Reshaping a nanobody against a DUF1871 protein

The target is a DUF1871 family protein from Macrococcus. Its site is a helical surface where acidic side chains mix with aromatic and other nonpolar ones.

Target sequence: MNADFNIELYKLLAGWNPMNFEDVTMGDQEIYDCMDIIHQKYDRDKTVKRIQQIYQFSFDQHLASADINRILNEVDHLNQQCML

Starting nanobody (VHH): QVQLVESGGGLVQPGGSLRLSCAASGFTFRRYIMNWVRQPPGKGLEWVSGIRGFLETTTYADSVEGRFTIIRDNDKKMVYLQMTSLKTEDTAVYYCAREYYNFRTGPYRILEVEGQGTQVTVSS

The two are predicted to dock like this:
Amino acid sequence: MNADFNIELYKLLAGWNPMNFEDVTMGDQEIYDCMDIIHQKYDRDKTVKRIQQIYQFSFDQHLASADINRILNEVDHLNQQCML
Amino acid sequence: QVQLVESGGGLVQPGGSLRLSCAASGFTFRRYIMNWVRQPPGKGLEWVSGIRGFLETTTYADSVEGRFTIIRDNDKKMVYLQMTSLKTEDTAVYYCAREYYNFRTGPYRILEVEGQGTQVTVSS
Repeated sequence: MNADFNIELYKLLAGWNPMNFEDVTMGDQEIYDCMDIIHQKYDRDKTVKRIQQIYQFSFDQHLASADINRILNEVDHLNQQCML
Repeated sequence: QVQLVESGGGLVQPGGSLRLSCAASGFTFRRYIMNWVRQPPGKGLEWVSGIRGFLETTTYADSVEGRFTIIRDNDKKMVYLQMTSLKTEDTAVYYCAREYYNFRTGPYRILEVEGQGTQVTVSS
């Protein structure tokens, strides 16, 4: 485990861009909050709920749990690659 | 046009108390981590305390933990610093700062100091 996981995690979340910002950096504060939640290592259901709450809090936007689960599956895959 | 206006500073004796205020405008306040930083005479900036927008989690420098309390009011777009048990080494100009990240080389915490600050002087 020697890859810069946080750089790759940022790129993944910025590419997800659930608010469809033309400038993806407009969501950077929420990406940082999401990264913090992911680093807490909560169970999947709580992690999904917290990420949903972040976007509801910041933008009054409800993200579907299925969409959040999809990005978290990609985070899990990234995590496995960085452990090799 | 981010604006941060600090107030509430003054002259106080050691052991005294002050409450600093920071009025924010020009950005979506609730989204941002807000911080207090200070500049003691003849020194560089020193981080004091921070508070997140989401869940309002607080952090403190070791030198002020237990004595200072950071508070935010998202409806009024205000940040406060309640200071108690003041010491002469707390003498400084205090600024509030908006925090954001530059992520090109890893998470860099960037503290945006915009206001004139408010002077706190603790002397016997």

All structures and effects on binding here come from computation, not experiment. Numbering is sequential along each chain, with no antibody scheme, and residues are the binder's unless marked as the target's. Each variant is built on and compared with the incumbent, the best design so far.

1. What does p.Tyr32Phe do? Prediction: It ranks about level with the starting design. Both rings rest against target Gln29, which suggests that the hydroxyl adds little. The change is not kept.

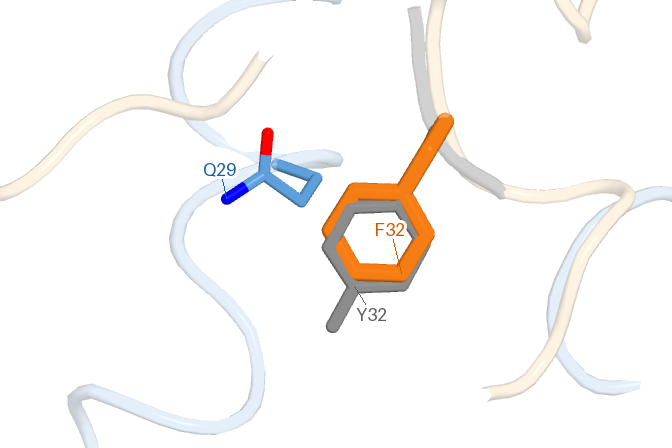
p.Tyr32Phe beside target Gln29, with the old side chain gray, the new one orange and target residues blue. The close-ups each come from a single predicted structure, whose polar contacts are dashed; a bond that most other predictions lack is treated as absent in the text.

2. How does p.Arg52Tyr + p.Glu99Tyr + p.Tyr101Val fare? Prediction: It scores below the incumbent. Arg52 has a salt bridge to target Asp33 and a hydrogen bond to target Tyr32, whereas Tyr52 only lies against target Asp33 and Asp36. The binder shifts, Tyr99 gains a backbone hydrogen bond to target Gln29, and both Tyr99 and Val101 touch target Tyr32. The new contacts may not repay the lost charge pair.

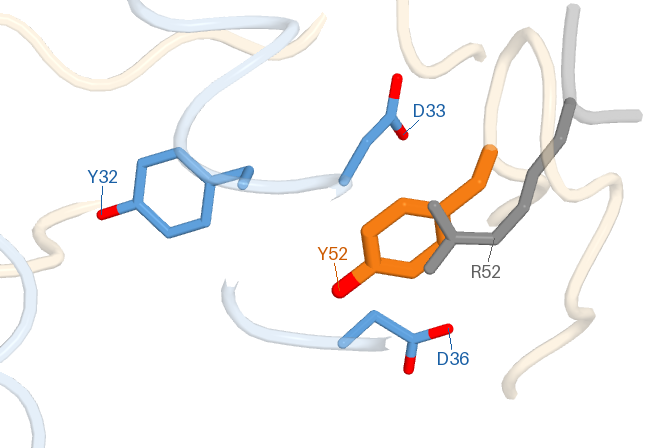
p.Arg52Tyr with target Tyr32, Asp33 and Asp36.

3. What follows from p.Gly53Ile + p.Tyr100Trp? Prediction: The pair comes out far behind. Gly53 and Tyr100 only graze target Phe57 and Gln29, respectively, and the variant cannot be placed reliably on the target. Crowding by either larger side chain is a possible cause.

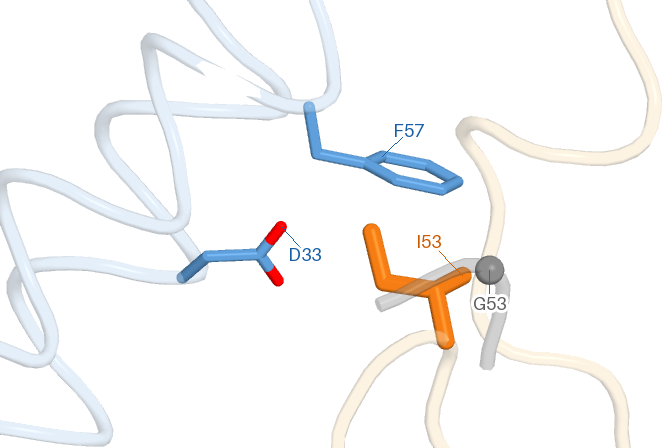
p.Gly53Ile near target Asp33 and Phe57.

4. Where does p.Arg52Val + p.Phe54Trp rank? Prediction: It ranks far lower. No trustworthy complex emerges. Valine cannot reproduce the salt bridge from Arg52 to target Asp33, and tryptophan may fit poorly where Phe54 nestles among target Arg50, Gln53, Ile54 and Phe57.

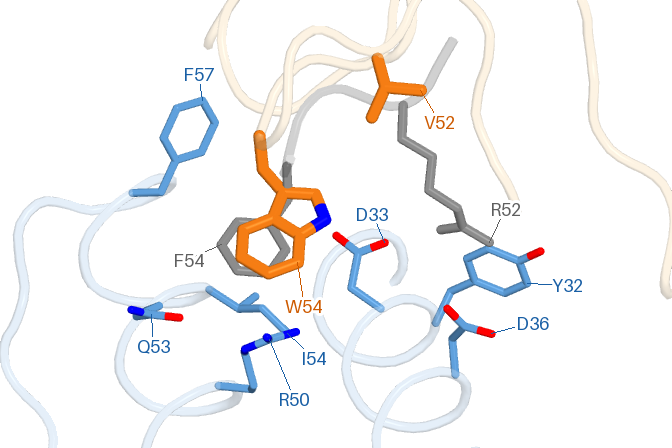
p.Arg52Val + p.Phe54Trp amid target Asp33, Asp36, Arg50, Ile54 and Phe57.

5. Does p.Arg30Lys help or hurt? Prediction: It is expected to help. Lysine retains arginine's packing against target Phe57 and the hydrogen bond to that residue's backbone, but drops the one to target Ser58. Elsewhere, Tyr101 gains a backbone hydrogen bond to target Gln29, Arg104 meets target Thr25, and Ile33 leaves target Tyr32. The benefit may therefore be indirect. This variant becomes the incumbent.

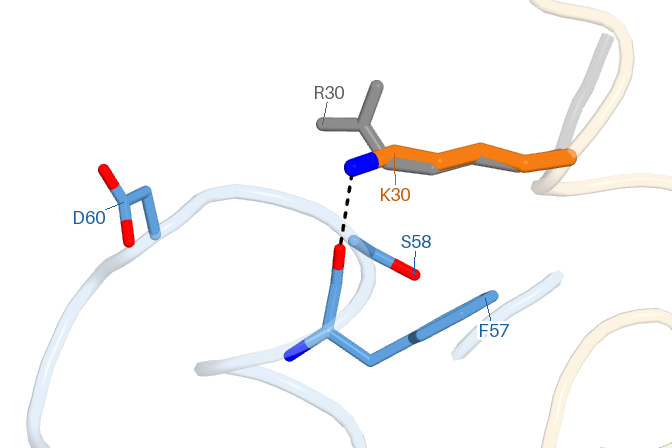
p.Arg30Lys beside target Phe57, Ser58 and Asp60.

6. What is the effect of p.Tyr100Ala? Prediction: The ranking hardly moves. Tyr100 merely brushes target Gln29, and alanine makes no lasting contact, so the ring seems dispensable. The incumbent stays.

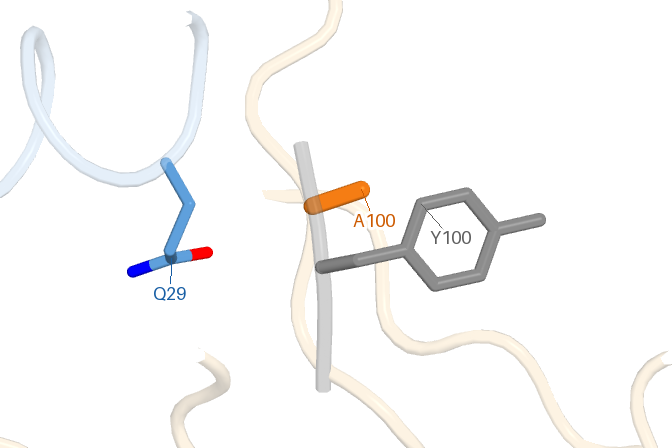
p.Tyr100Ala near target Gln29.

7. What about p.Lys30Ile + p.Arg52Leu + p.Gly53Val? Prediction: The set is computed to be strongly unfavorable. Its placement is uncertain, but nonpolar side chains cannot supply the hydrogen bond from Lys30 to target Phe57 or the salt bridge from Arg52 to target Asp33. Valine may also crowd position 53.

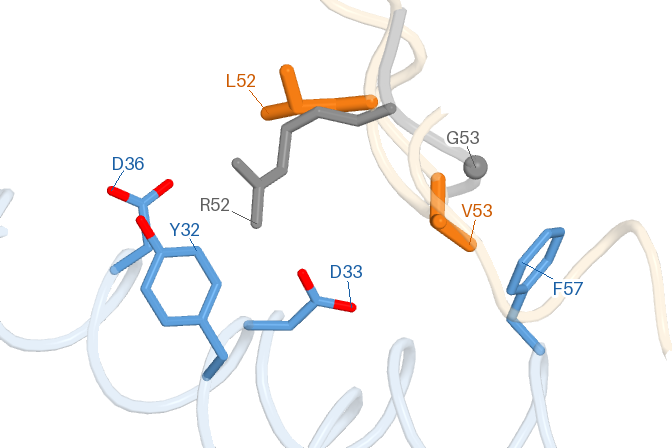
p.Arg52Leu + p.Gly53Val overlaid on the earlier pose, with target Tyr32, Asp33, Asp36 and Phe57.

8. How does p.Tyr32Phe do with Lys30 present? Prediction: It again scores about the same. The ring stays against target Gln29, while Leu55 parts from target Arg50 and Tyr101 loses its backbone hydrogen bond, at no evident cost. The incumbent is unchanged.

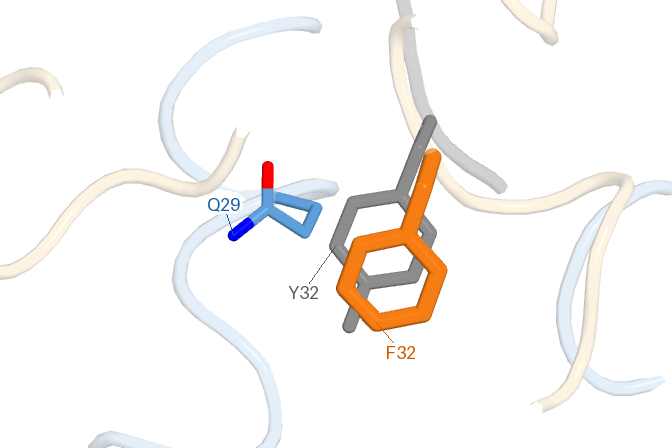
p.Tyr32Phe next to target Gln29.

9. And p.Tyr32Phe + p.Tyr100Thr + p.Asn102Asp? Prediction: This combination comes out ahead. As before, position 32 leans on target Gln29, position 100 skims it, and position 102 has no stable partner. Ile33 regains target Tyr32, while the contacts that Tyr101 and Arg104 gained in variant 5 lapse. These contacts do not explain the improvement. All three changes carry forward.

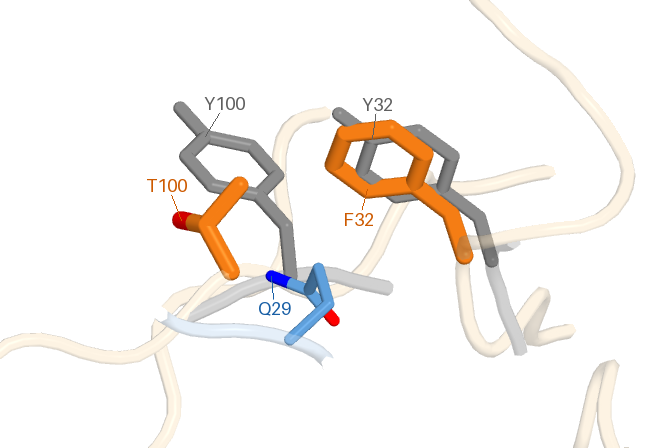
p.Tyr32Phe + p.Tyr100Thr around target Gln29.

10. What comes of p.Arg31Tyr + p.Tyr101Phe + p.Arg104Val? Prediction: It scores far below the incumbent. The variant has no dependable binding geometry. Arg31 pairs with target Glu30, hydrogen-bonds to the backbone of target Met26, and rests on target Ser58 and Phe59. Losing that network is a plausible cause, although the other two changes may contribute.

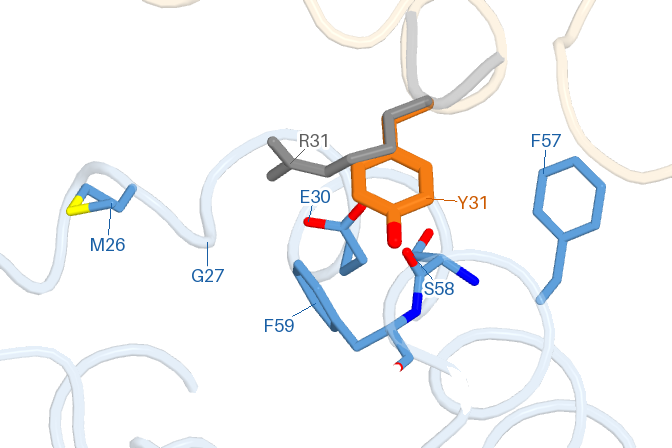
p.Arg31Tyr overlaid on the earlier pose, with target Met26, Glu30, Ser58 and Phe59.

11. How does p.Arg52Asn compare? Prediction: It is expected to hurt. In the incumbent, Arg52 forms salt bridges with target Asp33 and Asp36, while the shorter, neutral asparagine manages only a hydrogen bond to the former. Ile33 and Phe103 also lose some packing. This lone change suggests that the acidic pair favors a long, positive side chain.

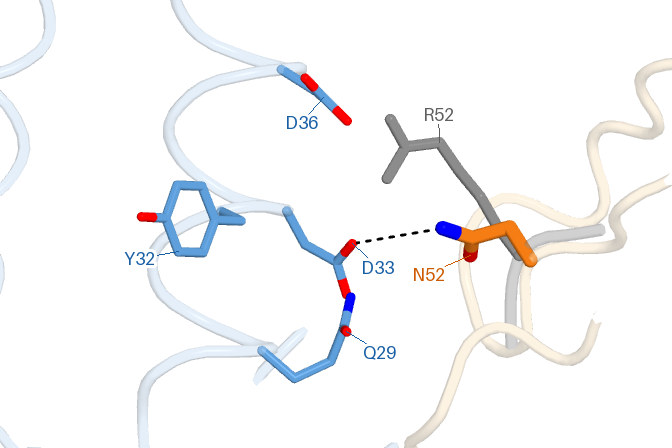
p.Arg52Asn with target Gln29, Tyr32, Asp33 and Asp36.

12. What happens with p.Phe103Ile? Prediction: The variant ranks lower. Phenylalanine spans target Tyr10 and Met35, but isoleucine reaches only the tyrosine, and Ile33 slips off target Tyr32. A broad ring probably covers this nonpolar patch better.

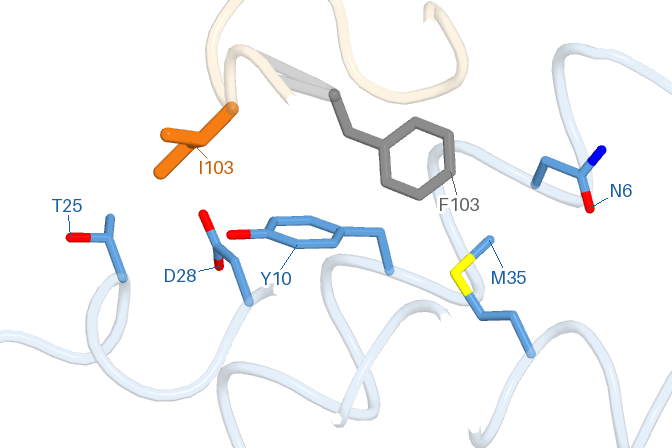
p.Phe103Ile near target Tyr10, Asp28 and Met35.

13. Where does p.Arg31Lys + p.Phe32Asn + p.Arg52Ser land? Prediction: It falls far behind. The complex is too uncertain to read. Serine cannot form the salt bridges of Arg52, asparagine removes the ring against target Gln29, and lysine keeps the charge of Arg31 without its hydrogen-bonding geometry. Any of these could matter.

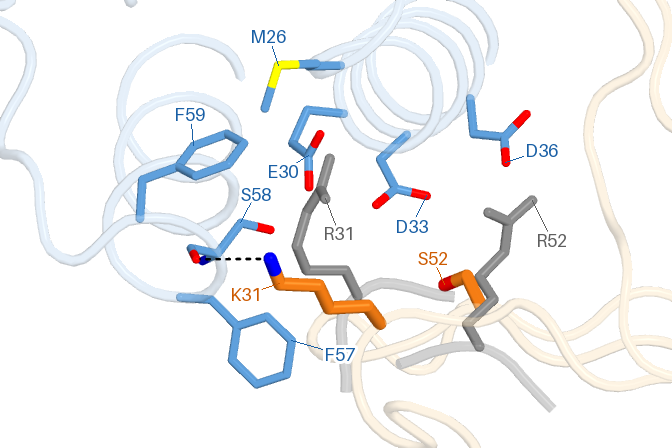
p.Arg31Lys + p.Arg52Ser with target Met26, Glu30, Asp33 and Asp36.

14. What does p.Tyr101Val + p.Arg104Tyr bring? Prediction: The pair is computed to be roughly neutral. Val101 preserves the contact with target Tyr32 and adds target Asp28, so an aromatic ring seems unnecessary here. Position 104 goes from glancing contacts to none that persist. Neither change is kept.

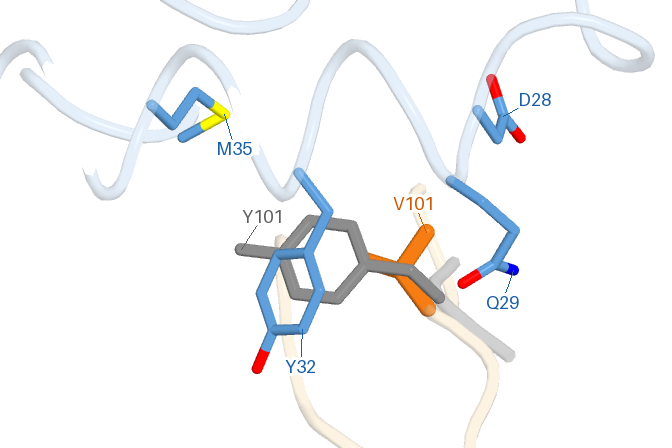
p.Tyr101Val among target Asp28, Gln29, Tyr32 and Met35.

15. How does p.Phe54Ile + p.Tyr101Trp + p.Arg109Ser perform? Prediction: It ranks much lower. No credible arrangement is found. Arg109 has no steady contact to lose, so likelier causes are removal of the Phe54 ring from target Ile54 and Phe57, or added bulk at position 101 against target Tyr32.

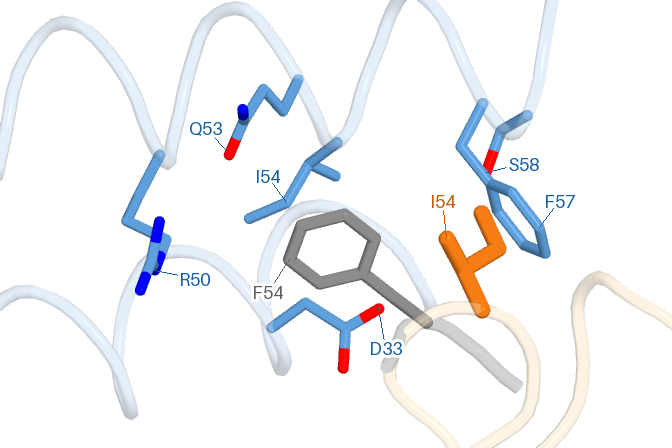
p.Phe54Ile overlaid on the earlier pose, with target Arg50, Gln53, Ile54 and Phe57.

16. Does p.Ile33Glu + p.Gly53Ala help or hurt? Prediction: It is expected to hurt badly. Glu33 gives up isoleucine's contact with target Tyr32. Ala53 still only grazes target Phe57, but neighboring Phe54 loses target Arg50. A negative charge near an acidic surface may be costly, or the loop may depend on glycine's backbone freedom.

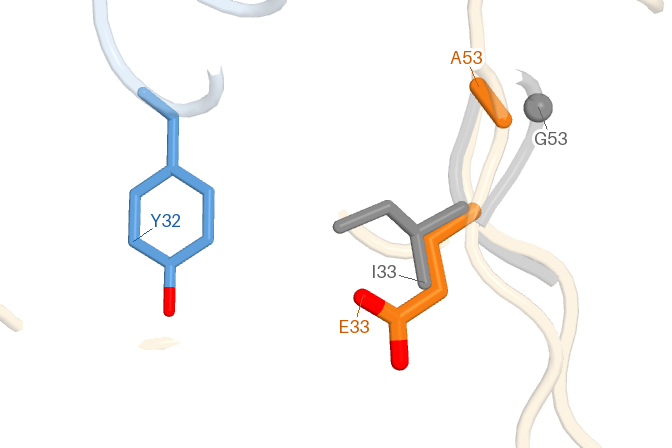
p.Ile33Glu + p.Gly53Ala with target Tyr32.

17. What results from p.Ile33Ala + p.Pro107Phe? Prediction: It scores above the incumbent. Pro107 has no lasting contact, whereas Phe107 settles against target Asn6, Ile7 and Met35. Position 33 lets go of target Tyr32, and Arg52 and Phe103 lose packing against target Asp36 and Met35, respectively. The newly covered surface plausibly outweighs these losses, though neither change is tested alone. Both carry forward.

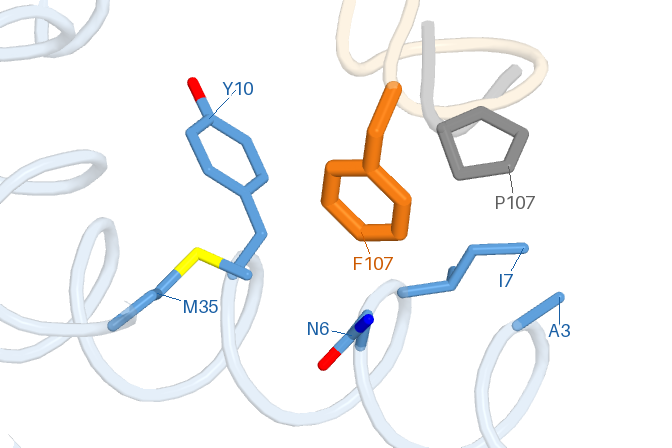
p.Pro107Phe beside target Asn6, Ile7, Tyr10 and Met35.

18. How does p.Leu55Lys + p.Phe103His turn out? Prediction: It is computed to be highly unfavorable. The variant cannot be positioned with confidence. In the incumbent, Phe103 lies against target Tyr10, Asp28 and Tyr32, and Leu55 skims target Asp36, Ile37 and Arg50. The more polar histidine may suit its aromatic neighbors poorly, but lysine could share the blame.

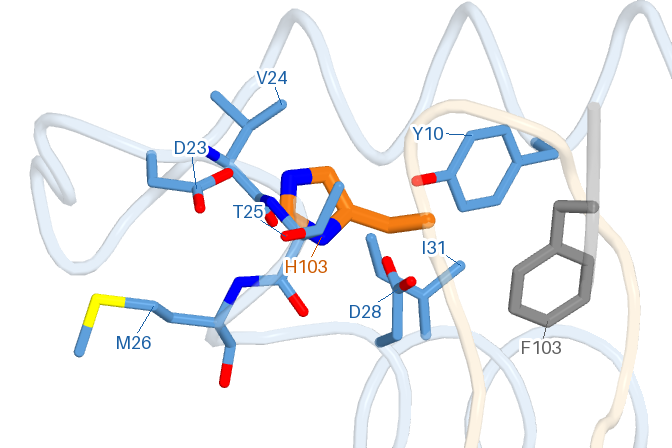
p.Phe103His overlaid on the earlier pose, with target Tyr10, Thr25, Asp28 and Ile31.

The best design overall is variant 17, which ranks far higher than the start in the prediction and has a confidently modelled interface. It carries p.Arg30Lys + p.Tyr32Phe + p.Ile33Ala + p.Tyr100Thr + p.Asn102Asp + p.Pro107Phe.

Final sequence: QVQLVESGGGLVQPGGSLRLSCAASGFTFKRFAMNWVRQPPGKGLEWVSGIRGFLETTTYADSVEGRFTIIRDNDKKMVYLQMTSLKTEDTAVYYCARETYDFRTGFYRILEVEGQGTQVTVSS

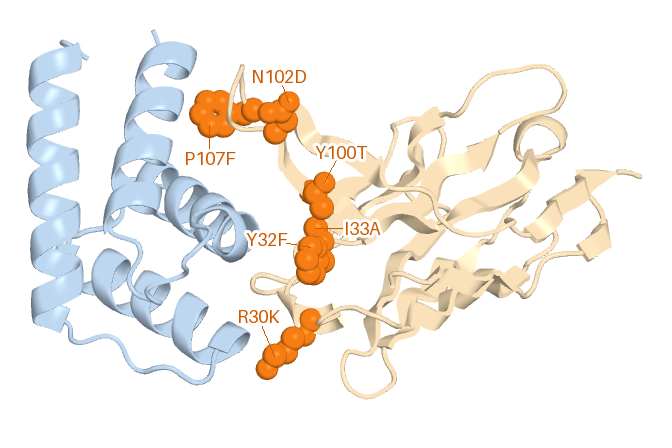
The whole final complex, with the target pale blue, the binder pale orange and side chains that differ from the start as orange spheres.

Against this target, the predictions favor positive side chains facing the acidic residues and aromatic rings covering the nonpolar patches. Arg31 pairs with target Glu30, and Arg52 with target Asp33 and Asp36. At position 30, lysine is preferred to arginine beside target Phe57. Phe54 sits against target Ile54 and Phe57, Phe103 against target Tyr10 and Tyr32, and Phe107, introduced together with Ala33, against target Asn6, Ile7 and Met35.

Other positions look more tolerant. Position 32 accepts tyrosine or phenylalanine against target Gln29, position 100 can be small, and valine at 101 maintains the contact with target Tyr32.

The predictions argue against giving up Arg52 or Phe103, where single changes rank lower. Less certainly, because the evidence comes from combined changes, they also disfavor replacing Arg31 or Phe54, enlarging Gly53, and placing an acidic side chain at position 33.